The target is large ribosomal subunit protein uL23c.

Target sequence: MKLLITEKTNKLIKQNQYIFEVDTTLTKKHIKLLLEQFYNIKIERINTLNMVSKKKAIVKFTKPIPIFE

Starting binder sequence: PSEIEEKIILLANFHTMAAKLLAKNPNSPRAKRMAKTMRELAKEFSEEQFERAKEIIRRRYEDEGEEGYRRALKVFDEVVKEVKANQ

A model of the two together, with the target as the first chain:
Amino acid sequence: MKLLITEKTNKLIKQNQYIFEVDTTLTKKHIKLLLEQFYNIKIERINTLNMVSKKKAIVKFTKPIPIFE
Amino acid sequence: PSEIEEKIILLANFHTMAAKLLAKNPNSPRAKRMAKTMRELAKEFSEEQFERAKEIIRRRYEDEGEEGYRRALKVFDEVVKEVKANQ
């Protein structure tokens, strides 16, 4: 599970929105649980996009997350 | 997937994330919190269910080599020991 930080994602980060690259085997429910436990911050919204070999999760948290861990 | 299958998948994922954190910082508070959640998930696991979670973890490390697998096993074995000690 990897937080993507690019020029494109900077605008989203200002809105507490983050893009994660996750294993394709994880469902929306699983991703929400893993991230809420990892950061100890509630998720307001989560959407997933399926890629060929990977899945992207667009996640909005209720508070800013620490992005360097 | 059944409720138990779902818990096995979650345990393997929590484990993988905790192992990576502990590799960077053995005293990571986040890894300790995740280990607590892993124990709750596995609270009523049978030996078969622990072996299935371990197999999922092993398959995830096949491409990362023996070192990655050994790091992952240390965290997993500690969780299993603690859960069994409370049974």

Every complex described here is modelled, and every binding outcome is predicted rather than measured.

The first mutant, L10N with M17Y, is computed to be negative for binding against the starting design. Both sites lie on binder helix 1, where L10 rests against target H30 and M17 against target L34 and F38. The mutant has no reliable pose, and neither edit can be blamed alone. The starting design remains the template, meaning the best design so far.

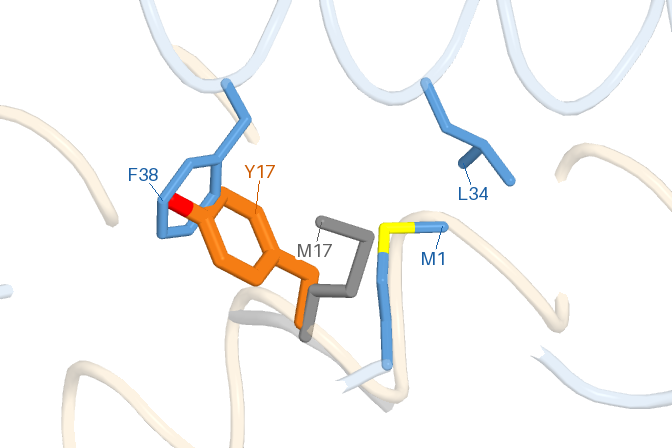
M17Y is laid onto the earlier pose beside target M1, L34 and F38, with the old side chain gray, the new one orange and target residues blue. These views use one predicted model apiece and draw its polar contacts as dashes; the discussion ignores those that don't recur across predictions.

K24I with N27D leaves an about equally good predicted binder. Position 24 on helix 1 and position 27 in the following loop make no steady target contact before or after, which may explain the indifference. Binder N13 picks up target L26, but the template stays.

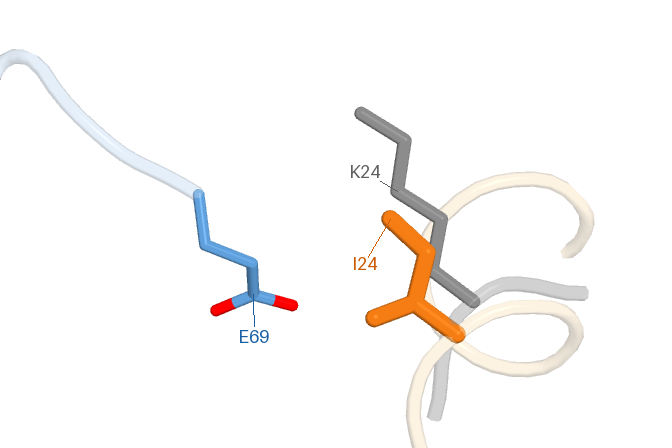
K24I is shown with target E69.

With I9S and N13K in helix 1, the binder is expected to bind worse. Binder I9 has no steady partner in the template, whereas N13 lies against target L34. The mutant cannot be placed with confidence, so its contacts offer no explanation, and both edits are dropped.

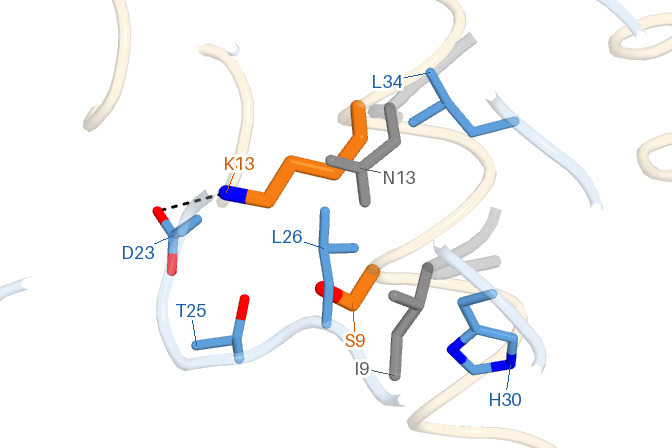
N13K and I9S are shown with target D23, T25, L26, H30 and L34.

The L10E mutant underperforms the template in predicted binding. Binder L10 packs against target H30, and with glutamate there no dependable pose emerges. This single edit suggests that the site wants a nonpolar surface, a reading that also fits the earlier mutant containing L10N.

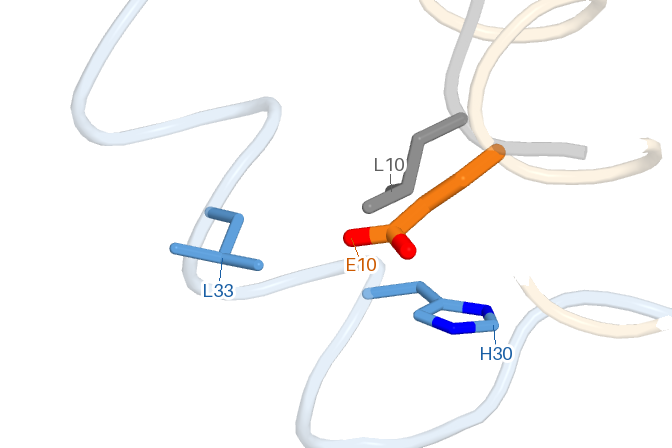
L10E is shown with target H30 and L33.

Computed against the template, I9V is strongly positive for binding. Where isoleucine has no steady contact, valine on helix 1 nestles against target loop residues D23 and L26. Binder L10 also gains target L26, N13 hydrogen-bonds to target D23, and M17 reaches target M1. In exchange, binder E6 leaves target H30 and R33 loses its hydrogen bond to the backbone of target Q37. Trimming one carbon probably lets the helix settle closer to the loop. This mutant becomes the template.

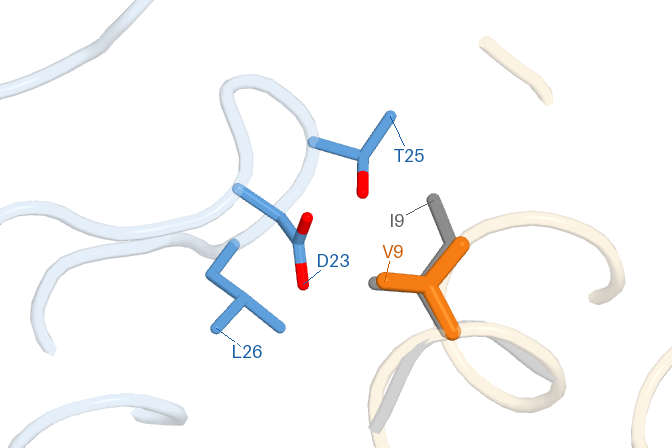
I9V is shown with target D23, T25 and L26, the old binder laid onto the new pose.

V9Y leaves a far weaker predicted binder. Tyrosine keeps none of valine's packing against target D23 and L26. Binder L10 loses target L26, N13 its hydrogen bond to target D23, and F14 its contact with target L33, while new contacts with target H30, L26 and F38 fail to compensate. Since valine also beats isoleucine, space here appears tight.

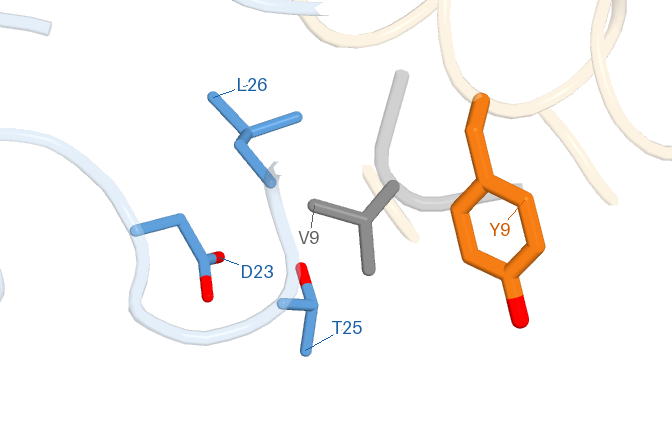
V9Y is shown with target D23, T25 and L26.

With R33K and L41I in helix 2, the binder is expected to bind better. Lysine lies against target Q37 just as arginine does, and neither residue at binder position 41 steadily touches the target. The contacts do not explain the gain or say which edit supplies it. Both pass into the template.

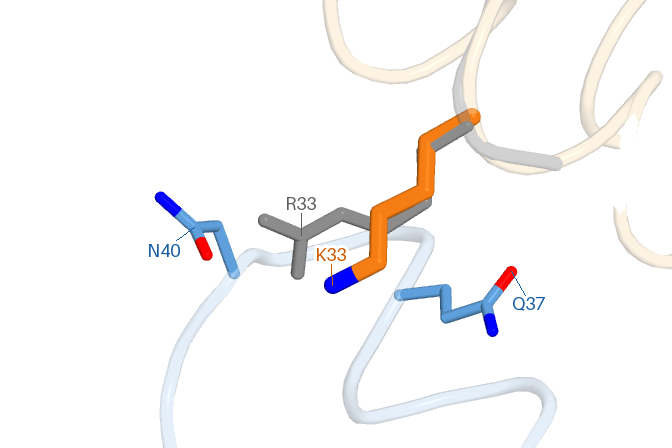
R33K is shown with target Q37 and N40.

The mutant carrying N13R and R30I falls far below the template in predicted binding. In the template, binder N13 hydrogen-bonds to target D23 and touches target L34, while R30 on helix 2 hydrogen-bonds to the backbone of target F38 and touches target N40. Isoleucine's side chain cannot donate such a bond, and arginine may be too long for position 13. With no trustworthy pose, either explanation remains a guess.

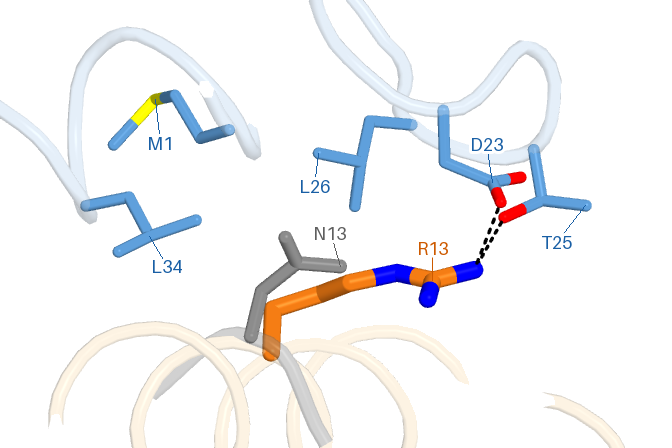
N13R is shown with target M1, D23, T25, L26 and L34.

Computed against the template, K20I is essentially flat for binding. Lysine on helix 1 only grazes target M1, whereas isoleucine packs against target F38. Binder E6 also gains packing and a hydrogen bond at target T27, the bond going to its backbone. The added contacts bring no clear benefit, and the edit is not kept.

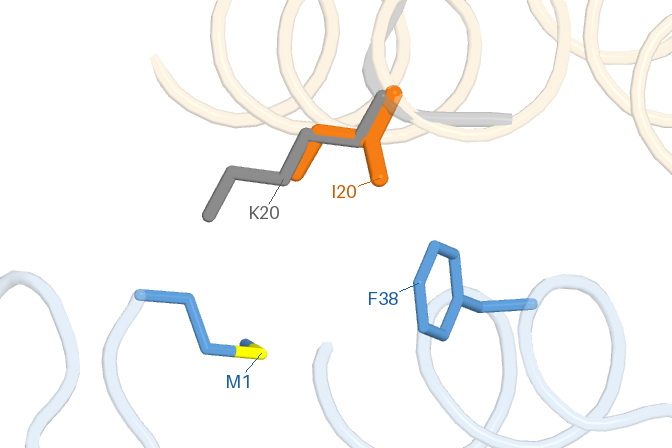
K20I is shown with target M1 and F38.

L21V leaves a much weaker binder in the prediction. Leucine, late in helix 1, reaches the side of target F38, but valine has no steady contact. Binder F14, R30 and K33 also lose their packing against target L33, N40 and Q37, respectively, although L10 gains target L34. Hydrophobicity alone seems insufficient here without leucine's reach.

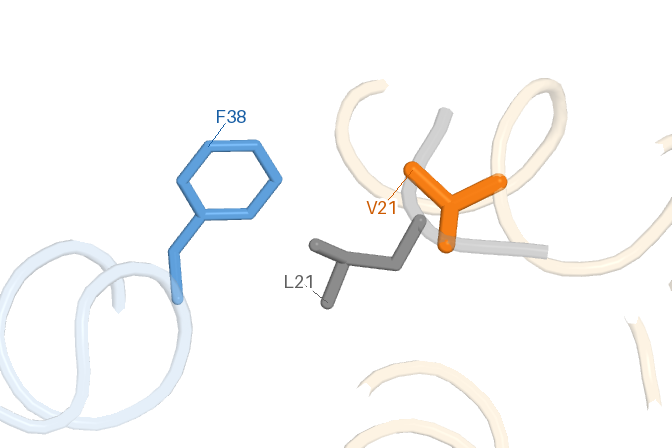
L21V is shown with target F38.

With L21P in place, the binder is expected to bind far worse. Proline only brushes target F38. Binder V9 loses target D23, F14 loses target L33, and L10 trades target L26 for L34. Short reach again fits the result, and proline, which lacks a backbone amide hydrogen, may also distort the helix.

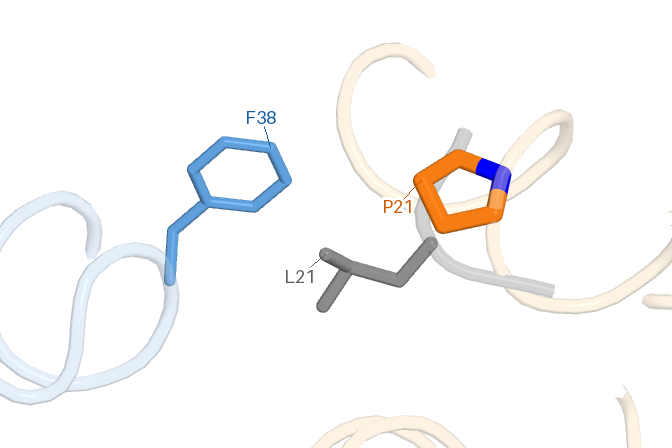
L21P is shown with target F38.

The K20P mutant underperforms the template by a wide margin in modelled binding. Position 20 merely swaps a glancing contact with target M1 for one with target E69, but its neighbour L21 comes off target F38, and binder L10, N13 and F14 shift their contacts. Because isoleucine is tolerated here, the likely cause is proline's disturbance of helix 1 rather than the loss of charge.

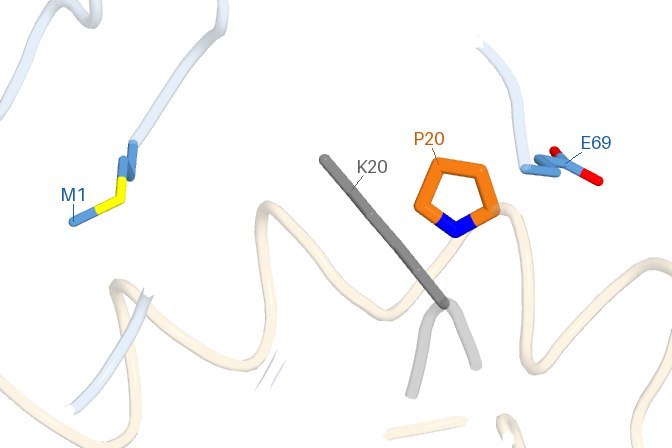
K20P is shown with target M1 and E69.

Computed against the template, L21Q with R30A is negative for binding. Glutamine preserves the packing against target F38 and adds a hydrogen bond to its backbone. Alanine gives up arginine's bond to that backbone and its contact with target N40, barely reaching target Q37 and F38. The contacts point toward the missing arginine, but neither edit is tested alone, and a polar residue at binder position 21 may carry its own cost.

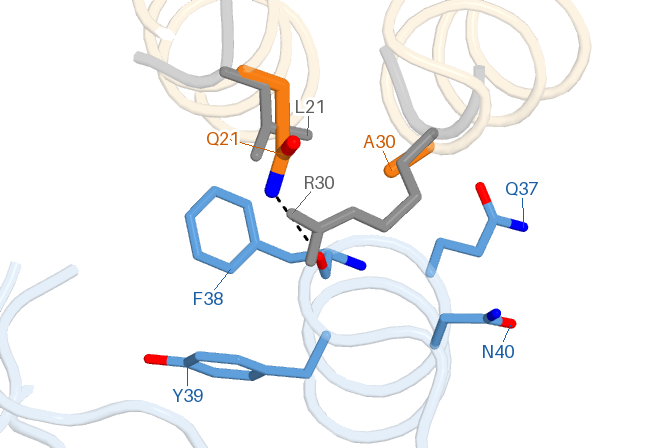
R30A and L21Q are shown with target Q37, F38, Y39 and N40.

E6Q with R60K leaves a stronger predicted binder. Early in helix 1, glutamine keeps glutamate's contact with target H30 and adds target T25. On helix 3, arginine's salt bridge to target D23 gives way to a lysine that scarcely touches target M1. The pair therefore gains despite losing a salt bridge, perhaps because a neutral amide fits well beside the target loop, though the credit cannot be divided. Both edits join the template.

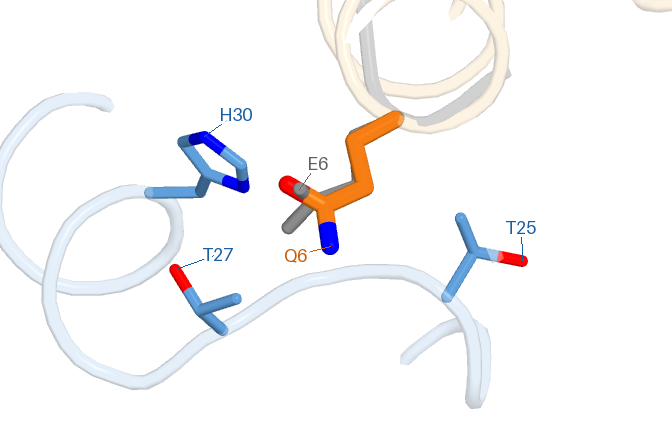
E6Q is shown with target T25, T27 and H30.

With N13T and E55K in place, the binder is expected to bind about the same. Threonine exchanges asparagine's hydrogen bond to target D23 for packing against target L26 and L34. Binder position 55, on helix 3, has no steady target contact with either charge. The template is unchanged.

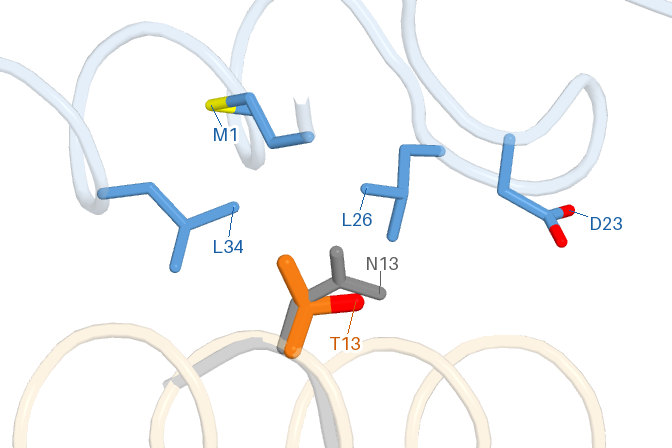
N13T from the double mutant is shown with target M1, D23, L26 and L34.

The mutant with N13T alone roughly parallels the template in predicted binding. The same exchange occurs, suggesting that threonine's nonpolar contact with target L26 and L34 offsets the lost bond to target D23. It also implies that E55K does little in the preceding pair. Asparagine stays.

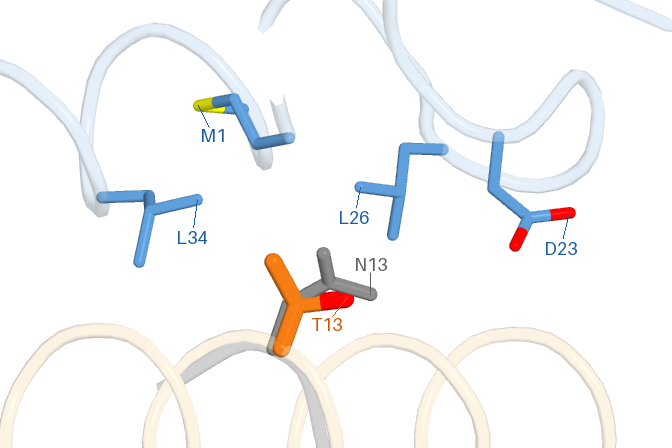
N13T alone is shown with target M1, D23, L26 and L34.

Computed against the template, I56K with G68A is about flat for binding. These positions, on binder helices 3 and 4, make no steady contact with the target in either form, which probably accounts for the result. Neither edit is carried forward.

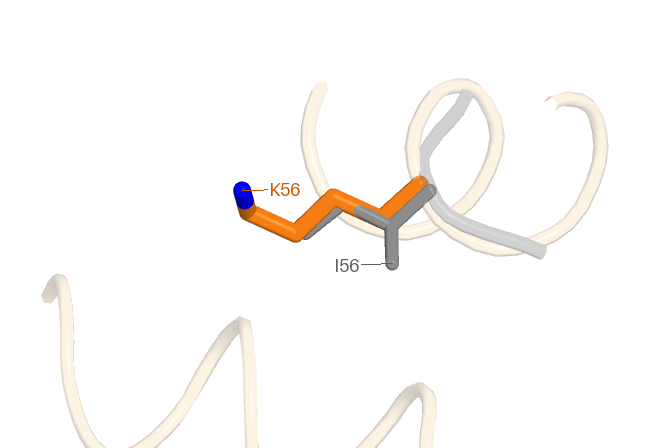
I56K is shown with no target residue close enough to be drawn.

The best design overall carries E6Q, I9V, R33K, L41I and R60K. Its interface is modelled with confidence, and it is predicted to bind far better than the starting design.

Final binder sequence: PSEIEQKIVLLANFHTMAAKLLAKNPNSPRAKKMAKTMREIAKEFSEEQFERAKEIIRRKYEDEGEEGYRRALKVFDEVVKEVKANQ

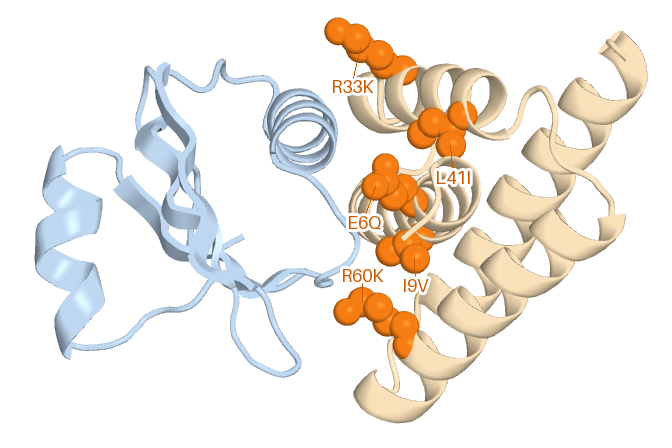
The whole final complex is shown with the target pale blue, the binder pale orange and the side chains that differ from the start as orange spheres.

The predictions favor a binder whose first helix lies close along the target, from the loop at D23 to L26 across to the helical face bearing H30, L34 and F38. Binder position 9 wants a compact hydrophobic side chain, with valine far ahead of isoleucine and tyrosine. Leucine is preferred at position 10, against target L26 and H30, and at position 21, where it is long enough to reach target F38. Position 13 accepts either asparagine, bonding to target D23, or threonine, packing against the nearby leucines. Both mutants with a long basic residue there fare worse, although each carries a second edit.

The favored design also keeps binder R30 bonded to the backbone of target F38, though R30 is only ever replaced as part of a pair. Binder F14 and M17 cover the nonpolar patch around target L34, while M34 and T37 meet target Q37, but none of these is tested alone. Q6 with K60, and K33 with I41, are best retained as pairs. The predictions argue against bulk at position 9, negative charge at 10, a short side chain at 21 and proline at 20 or 21, and they show little return from the edits tried at 24, 27, 55, 56 and 68.